Engineer: The target is a UPF0033 domain-containing protein from Actinomycetes: MTPAAMIPAAVCDGGALDCGGGLLIAIRRALSGIAVGEILEIRSQAPSVAIDLPAWCDLAGHPLEQVGRSESTASYFVRRGR

The starting antibody Fv, numbered sequentially along each chain, is: VH: DVQLVESGGGLVQPGGSLRLSCTVSGITFDSYLTTWVRQAPGKGLEYIGYITDLGWINYADSVKGRFTISKDTSKNTVYLQMNSLRAEDTAVYYCARNSSETGSWYLWGQGTLVTVSS VL: DIQMTQSPSTLSASVGDRVTITCQSSQNIGNNYYLSWYQQKPGKAPKLLIYWTSSLQSGVPSRFSGSGSGTEFTLTISSLQPDDFATYYCAGGLRIFLLTFGQGTKLEIK

A model of the two together, with the target as the first chain:
């Protein structure tokens, strides 16, 4: 049973990119395009993102609100905190 | 000024244990990620692991299962618990602070020497 | 795993020389976000010089510069000063907080 869906203001499809391989730059650009308090959905097929993104969100002050999985893709719902 | 200060290094026998501390000196209001990096005598730098404010932790494969990173926020201190020490663990151990903006180690402690020898 | 290979291992140069140190990654590391350069003197902790491949850290002299993309990255010192004789490390990878250091380049007085 999935939690109630969060409505994202934008979607970032990272494909197979690792955070250090270009995904984080795309995430930062996408976050700058939404308002503080809004949600960015990040879609990823890279297993390393499950480790790196929560750590970055903690450090950067953008709460990771929800993680969903569908087949080979994970969706990360990140709130712009600042 | 914010400074990182490592302590707890010393001489230990193979198979022994040692706990290192990394204490923040000065006032900080930002979130931070503390990383342990070591350097064997005459050798290069080697990543060990990190811990974030909320307690997300990662380790290098070379130390996984033997080393544990923890923190005590009331003391502004991060610990490195080293168990089952080996001669190849002899090194200067640094703690360093990462930035979400640069992703780089912009602030380093002075290091503490650990010598593993009989 | 990503390997970072520096060249040369040792470089001899004179004050005033232009020097270039190369760091090569075993895989393409994309848009250079987590490629950084560090200076280390004997008995001291490393000091950050360059982040994001080419961005100069605050307080670092402008004679230091970085460039590169994909698999090859360089650190350049445009005119060596006495204070620049040290060991230099690159660090990079595909993970943002799990970086691989190069083996180091020792820059010595000729």
């Amino acid at each position: 049973m999935t939690p109630a869906a969060m409505i994202p203001a934008a979607v970032c499809d990272g494909g197979a990119l690792d955070c250090g391989g270009g995904l984080l730059i795309a995430i930062r650009r996408a976050l700058s395009g939404i308002a503080v308090g809004e949600i960015l959905e990040i879609r990823s097929q890279a297993p390393s993102v499950a480790i790196d993104l929560p750590a970055w969100c903690d450090l950067a002050g953008h709460p990771l609100e929800q993680v969903g999985r569908s087949e080979s893709t994970a969706s990360y719902f990140v709130r712009r905190g600042r | 000024d914010v400074q990182l200060v490592e302590s707890g290094g010393g001489l230990v026998q193979p198979g022994g244990s040692l706990r290192l501390s990394c204490t923040v000196s000065g006032i900080t209001f930002d979130s931070y990620l503390t990383t342990w990096v070591r350097q064997a005598p005459g050798k290069g730098l080697e990543y060990i692991g990190y811990i974030t404010d909320l307690g997300w932790i990662n380790y290098a494969d070379s130390v996984k299962g033997r080393f544990t990173i923890s923190k005590d926020t009331s003391k502004n201190t991060v610990y490195l618990q080293m168990n089952s020490l080996r001669a190849e663990d002899t090194a200067v151990y640094y703690c360093a602070r990462n930035s979400s903006e640069t992703g780089s180690w912009y602030l380093w402690g002075q290091g503490t020497l650990v010598t593993v020898s009989s | 795993d990503i390997q970072m290979t520096q060249s040369p291992s040792t470089l001899s140069a004179s004050v005033g020389d232009r020097v270039t140190i190369t760091c090569q990654s075993s895989q393409n590391i994309g848009n250079n976000y987590y490629l950084s350069w560090y200076q280390q003197k004997p008995g001291k902790a490393p000091k950050l010089l360059i982040y994001w491949t080419s961005s100069l850290q605050s307080g670092v002299p402008s004679r230091f510069s970085g460039s590169g993309s994909g698999t090859e990255f360089t650190l350049t010192i445009s005119s060596l000063q006495p204070d620049d004789f040290a060991t230099y490390y690159c660090a990079g990878g595909l993970r943002i907080f799990l970086l691989t250091f190069g083996q180091g380049t020792k820059l010595e007085i000729k």

Analyst: All structures and binding outcomes here are computed predictions, not measurements.

Engineer: Heavy-chain Ser31, in CDR-H1, rests against target Leu59. What does p.Ser31Tyr do?

Analyst: It scores far below the starting design. No reliable pose emerges, so the contacts offer no explanation.

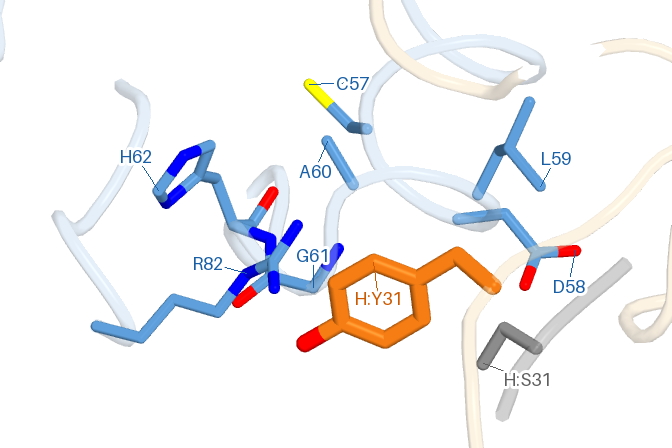
Heavy-chain p.Ser31Tyr overlaid on the earlier pose near target Leu59, Gly61 and Arg82, with the old side chain gray, the new one orange and the target blue. The close-ups each come from a single predicted structure, whose polar contacts are dashed; the text follows the consensus of the predictions, so the two can differ.

Engineer: What about heavy-chain p.Glu101Tyr/light-chain p.Arg95Asn? In CDR-H3, Glu101 grazes target Arg28. In CDR-L3, Arg95 contacts target Ser48 and forms a salt bridge with Asp52.

Analyst: The modelled interaction gets much weaker, and the pose is uncertain. Losing the salt bridge is a plausible cause, but this pair cannot separate the substitutions.

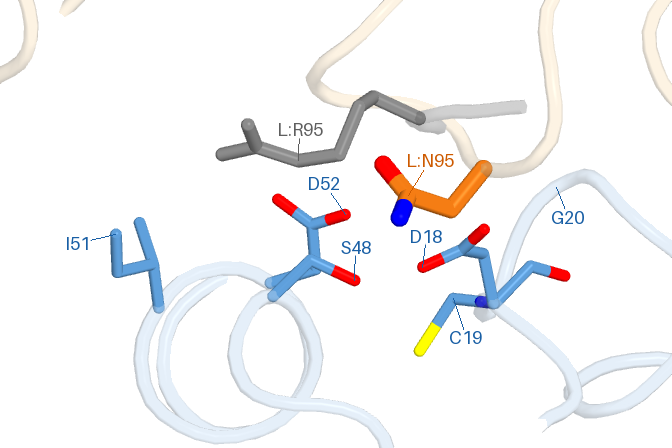
Light-chain p.Arg95Asn overlaid on the earlier pose near target Ser48 and Asp52.

Engineer: And heavy-chain p.Ser31Trp/light-chain p.Leu94Thr? Besides Ser31's contact with target Leu59, Leu94 in CDR-L3 touches target Asp18 and hydrogen-bonds, backbone to backbone, with Gly20 and Gly21.

Analyst: This variant falls far below the starting design. The model cannot place it confidently, and either substitution could be responsible.

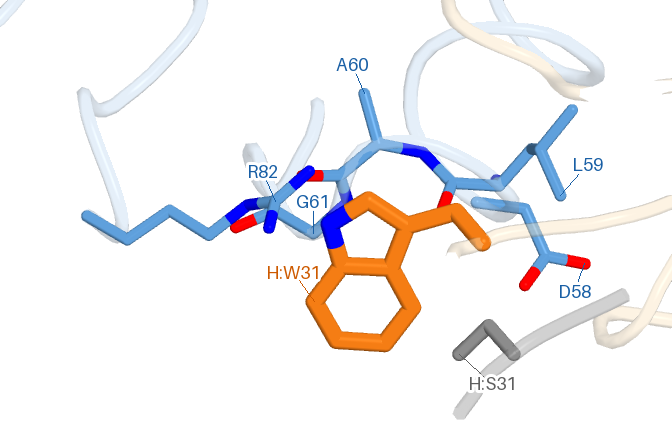
Heavy-chain p.Ser31Trp overlaid on the earlier pose near target Leu59 and Arg82.

Engineer: Heavy-chain Leu54, in CDR-H2, touches target Asp58 and hydrogen-bonds to it through the backbone. Light-chain Gly30, in CDR-L1, brushes target Gly21. How does heavy-chain p.Leu54Phe/light-chain p.Gly30Asp fare?

Analyst: It scores below the starting design, with no dependable pose to show why.

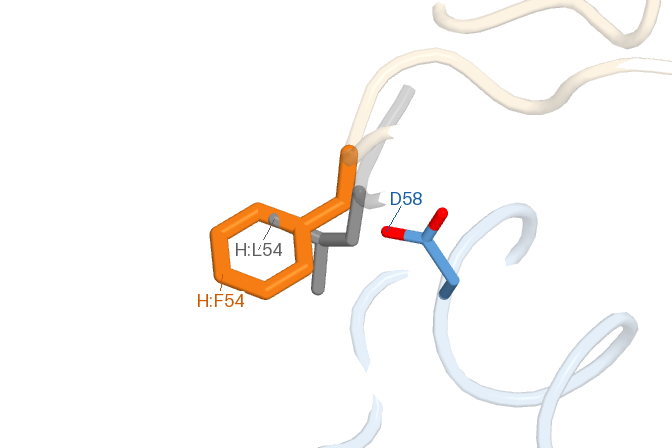
Heavy-chain p.Leu54Phe beside target Asp58.

Engineer: Take heavy-chain p.Thr52Met/light-chain p.Asn31Gln. Thr52 lies against target Ala55 and Asp58, hydrogen-bonding to the latter, while Asn31 touches target Ile25.

Analyst: The modelled interaction gets weaker, and the placement is unclear. Methionine lacks threonine's hydroxyl, which may matter, though the glutamine could also contribute.

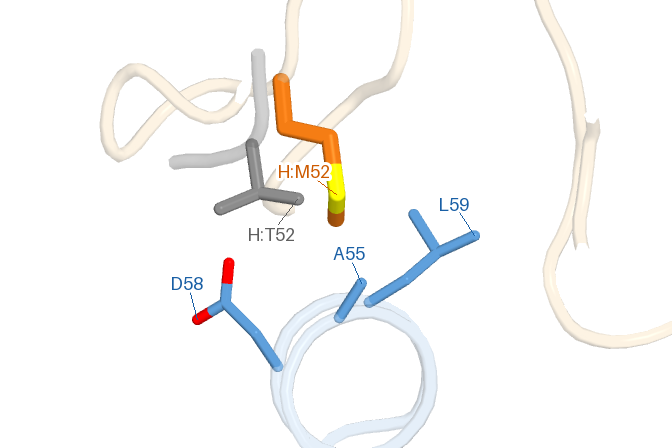
Heavy-chain p.Thr52Met near target Ala55, Asp58 and Leu59.

Engineer: What does light-chain p.Arg95Asn do alone, at the contact with target Ser48 and Asp52?

Analyst: It scores far below the starting design and has no trustworthy pose. This substitution alone suffices for a large drop, probably because short, neutral asparagine cannot replace the salt bridge.

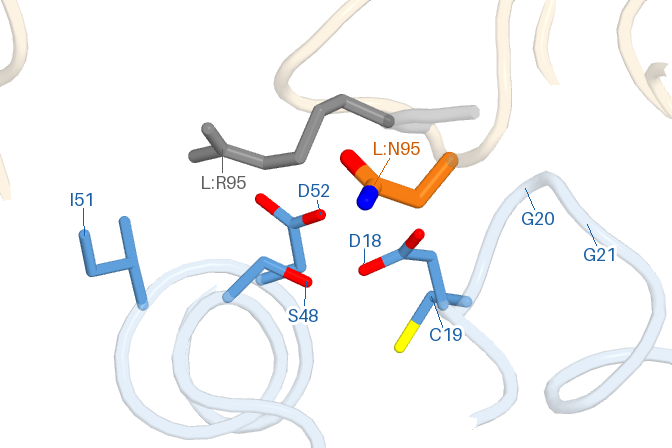
Light-chain p.Arg95Asn overlaid on the earlier pose near target Ser48, Ile51 and Asp52.

Engineer: How about heavy-chain p.Glu101Trp/light-chain p.Ile96Ser? Glu101 only skims target Arg28, whereas Ile96 nestles against target Cys19, Leu24, Asp52 and Trp56.

Analyst: The modelled interaction gets far weaker, with no settled pose. Small, polar serine probably suits that largely hydrophobic patch poorly, but the added tryptophan clouds the attribution.

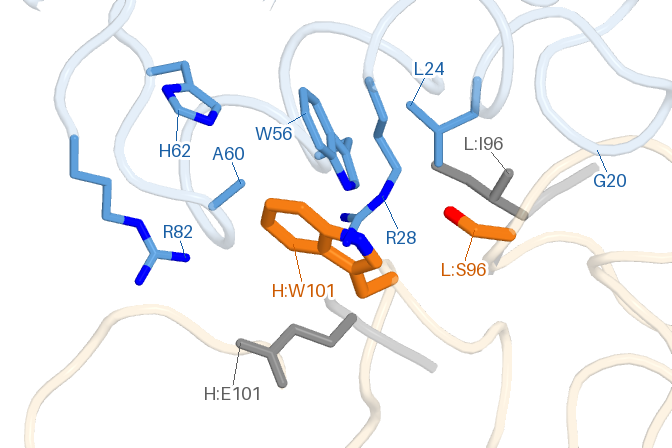
Light-chain p.Ile96Ser/heavy-chain p.Glu101Trp overlaid on the earlier pose near target Leu24, Arg28 and Trp56.

Engineer: Returning to heavy-chain Leu54, against target Asp58, what does p.Leu54His do?

Analyst: It scores about level with the starting design, which remains the current lead. Histidine keeps the packing and backbone hydrogen bond and adds another hydrogen bond to target Asp58, while light-chain Asn31 loses target Ile25. An extra hydrogen bond need not bring a net gain.

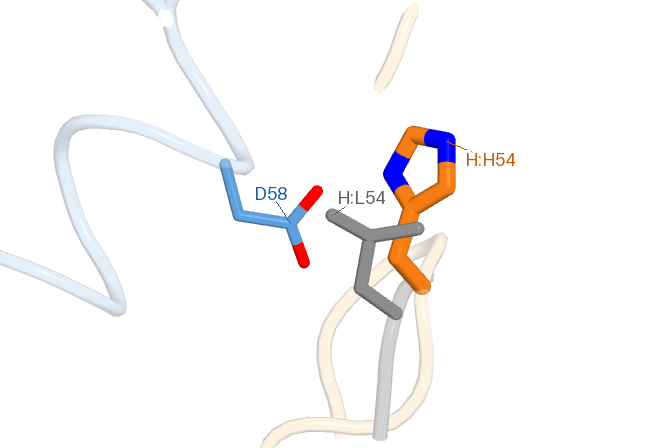
Heavy-chain p.Leu54His beside target Asp58.

Engineer: Light-chain Phe97 covers target Ala55, Trp56 and Leu59. What happens with p.Phe97Leu?

Analyst: The variant lands far below the current lead and cannot be placed with confidence. That helical surface may need the broad aromatic ring, with hydrophobicity alone being insufficient.

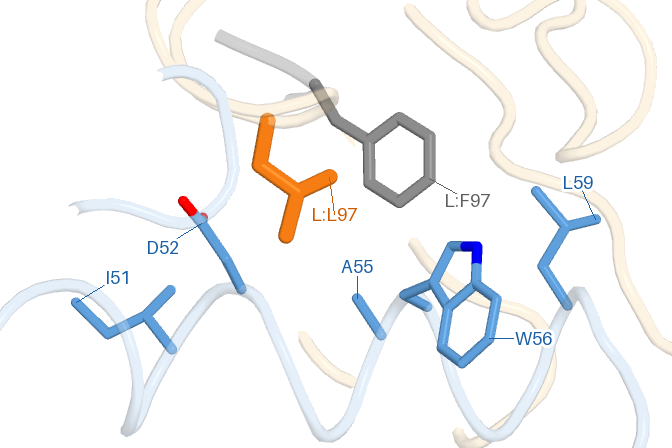
Light-chain p.Phe97Leu overlaid on the earlier pose near target Ala55, Trp56 and Leu59.

Engineer: Heavy-chain Trp56, in CDR-H2, leans on target Pro54 and Asp58. What about p.Trp56Arg?

Analyst: The modelled interaction gets much stronger, making this the current lead. Arginine touches target Pro54 and Ala55, hydrogen-bonds to the Pro54 backbone and forms a salt bridge with Asp58. Those polar contacts likely outweigh the loss of heavy-chain Leu54's backbone bond to target Asp58 and light-chain Tyr34's contact with target Leu24.

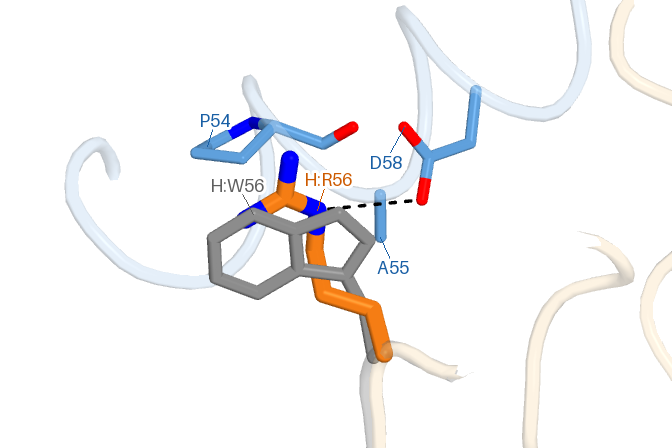
Heavy-chain p.Trp56Arg beside target Pro54, Ala55 and Asp58.

Engineer: With heavy-chain Arg56 engaging target Pro54, Ala55 and Asp58, how does p.Arg56Lys compare?

Analyst: It scores far below the current lead, without a reliable pose. Positive charge alone seems inadequate. Arginine's branched guanidinium may reach the carboxylate and backbone together in a way lysine's single amine cannot.

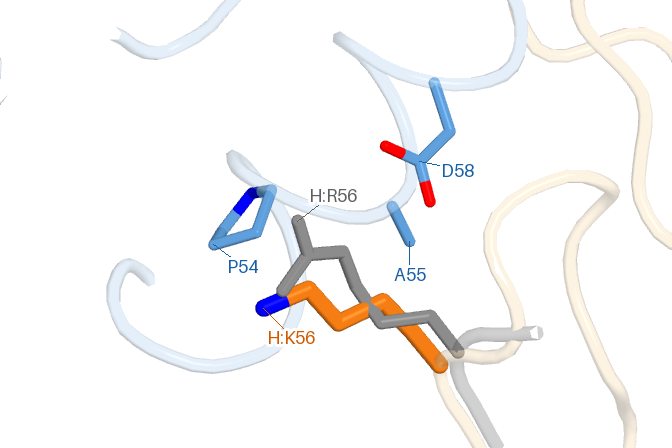
Heavy-chain p.Arg56Lys overlaid on the earlier pose near target Pro54, Ala55 and Asp58.

Engineer: And heavy-chain p.Arg56Trp/light-chain p.Ile96Val, changing both that arginine and the isoleucine against target Cys19, Leu24, Asp52 and Trp56?

Analyst: The modelled interaction gets much weaker. Tryptophan touches target Pro54, Ala55 and Asp58 without a salt bridge, and heavy-chain Asp53 sits near the like-charged target Asp58. Valine retains only target Cys19 and Leu24. Undoing the arginine could explain the drop, so valine's share is unknown.

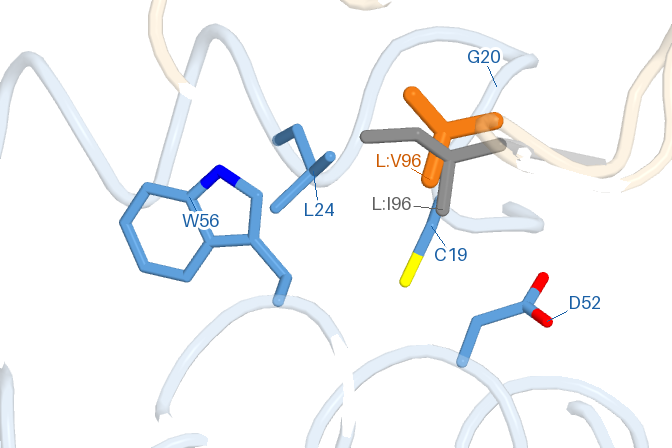
Light-chain p.Ile96Val near target Cys19, Leu24, Asp52 and Trp56.

Engineer: Consider heavy-chain p.Ser31Tyr/light-chain p.Tyr33Gln. Ser31 touches target Leu59, and Tyr33, in CDR-L1, touches target Ile25.

Analyst: This variant scores above the current lead and replaces it. Heavy-chain Tyr31 spans target Leu59, Gly61 and Arg82, Gln33 just brushes target Gly20, and light-chain Asn31 loses target Ile25. The tyrosine's wider coverage may help, but alone it scored far below the starting design. Its effect apparently depends on heavy-chain Arg56, light-chain Gln33 or both.

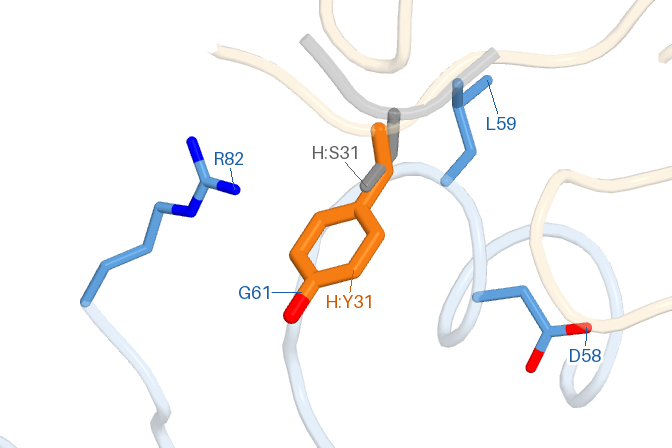
Heavy-chain p.Ser31Tyr beside target Leu59, Gly61 and Arg82.

Engineer: What about heavy-chain p.Ser99Asp/light-chain p.Leu94Tyr? Ser99, in CDR-H3, grazes target Leu59. Leu94 touches target Asp18 and shares a backbone hydrogen bond with Gly20.

Analyst: The pair scores below the current lead. Both positions keep their contacts, and light-chain Asn32 even gains a hydrogen bond to the target Gly20 backbone, so the contacts leave the decline unexplained.

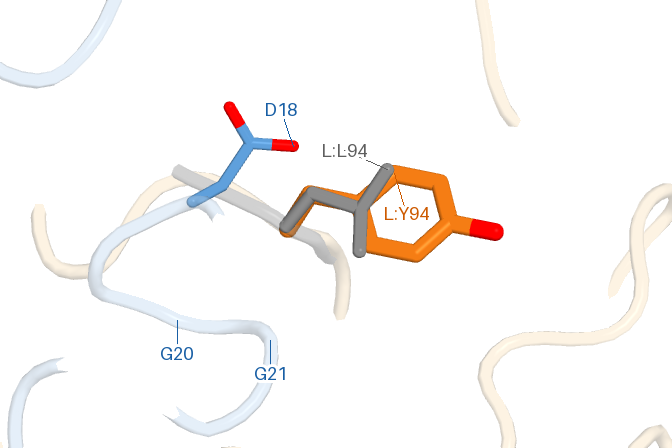
Light-chain p.Leu94Tyr near target Asp18, Gly20 and Gly21.

Engineer: Heavy-chain Asn58 lightly touches target Ile51, and light-chain Asn32 sits against target Ile25. How does heavy-chain p.Asn58Asp/light-chain p.Asn32Val do?

Analyst: The modelled interaction gets weaker. Aspartate settles against target Ile51, while valine leaves Ile25 and only skims Gly20. Either that lost contact or added negative charge near an acidic helix could be the cause.

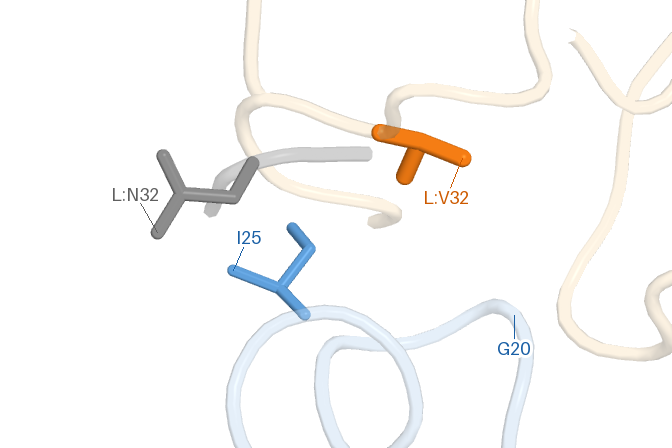
Light-chain p.Asn32Val near target Gly20 and Ile25.

Engineer: And heavy-chain p.Asp53Ser/light-chain p.Gln33Asn? Asp53, in CDR-H2, has no consistent target contact, and Gln33 brushes target Gly20.

Analyst: The modelled interaction gets stronger, and this becomes the current lead. Serine grazes target Asp58, asparagine grazes target Gly20 and Ile25, and light-chain Tyr34 gains contact with Ile25. Less charge repulsion near target Asp58 or a closer CDR-L1 fit could explain it, but neither substitution is isolated.

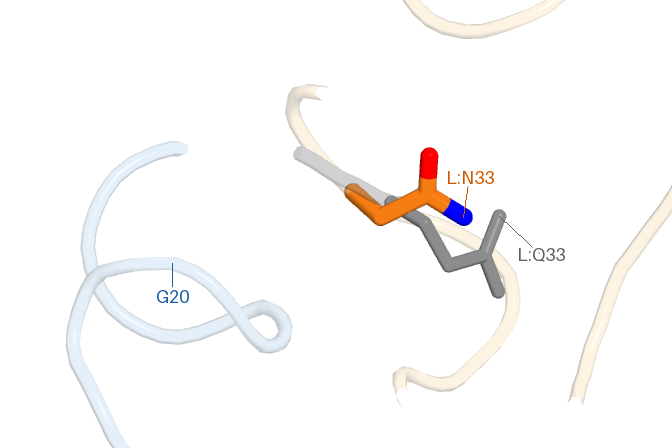
Light-chain p.Gln33Asn beside target Gly20.

Engineer: Heavy-chain Leu33 touches target Leu59, and light-chain Arg95 still contacts target Ser48 and pairs with Asp52. What does heavy-chain p.Leu33Met/light-chain p.Arg95Lys give?

Analyst: It scores below the current lead. Methionine reaches target Ala55 as well as Leu59, but heavy-chain Tyr31 loses Leu59. Lysine keeps only target Ser48, although light-chain Ile96 gains a backbone hydrogen bond to Asp52. The missing salt bridge is a likely cause, though methionine may contribute.

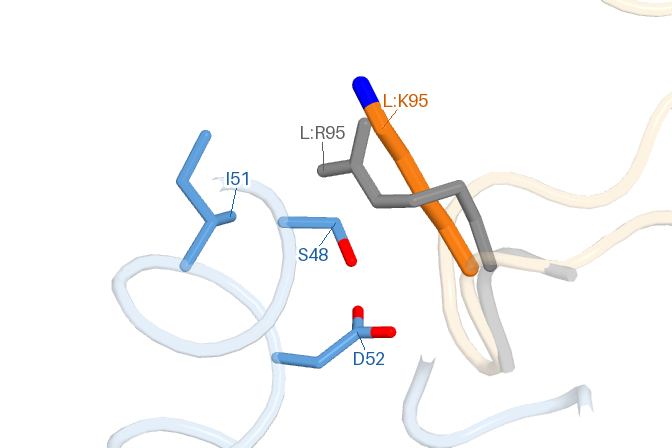
Light-chain p.Arg95Lys near target Ser48, Ile51 and Asp52.

Engineer: Which design comes out best overall?

Analyst: The one carrying heavy-chain p.Ser31Tyr/p.Asp53Ser/p.Trp56Arg and light-chain p.Tyr33Asn. It scores far above the starting design, with a confidently predicted interface. Its sequence is: VH: DVQLVESGGGLVQPGGSLRLSCTVSGITFDYYLTTWVRQAPGKGLEYIGYITSLGRINYADSVKGRFTISKDTSKNTVYLQMNSLRAEDTAVYYCARNSSETGSWYLWGQGTLVTVSS VL: DIQMTQSPSTLSASVGDRVTITCQSSQNIGNNNYLSWYQQKPGKAPKLLIYWTSSLQSGVPSRFSGSGSGTEFTLTISSLQPDDFATYYCAGGLRIFLLTFGQGTKLEIK

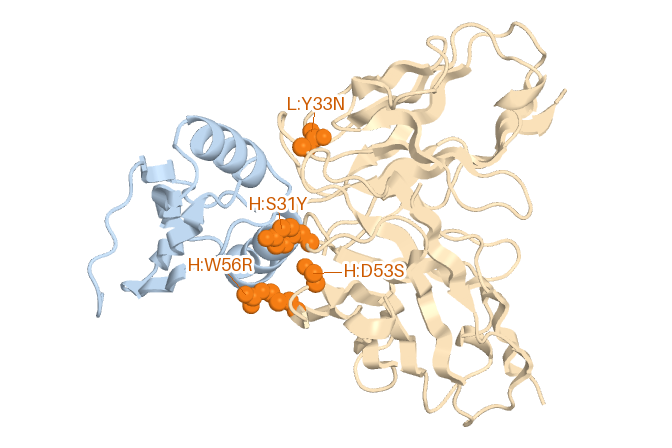
The final complex, with the target pale blue, the binder pale orange and side chains that differ from the start as orange spheres.

Engineer: What does this target want from a binder?

Analyst: The predictions favor arginines at two target aspartates: heavy-chain Arg56 for Asp58 and light-chain Arg95 for Asp52. They also favor ample nonpolar packing, with light-chain Phe97 across target Ala55, Trp56 and Leu59, and probably light-chain Ile96 against target Leu24.

In support, heavy-chain Thr52 hydrogen-bonds to target Asp58, and backbone bonds join heavy-chain Ser100 to target Trp56 and light-chain Leu94 to target Gly20. Heavy-chain Tyr31, neutral heavy-chain Ser53 and the smaller light-chain Asn33 are favored only in the combinations seen.

The predictions argue against replacing either arginine, even with lysine, and against shrinking light-chain Phe97. More tentatively, they disfavor shrinking light-chain Ile96 or adding negative charge near the target's acidic helix.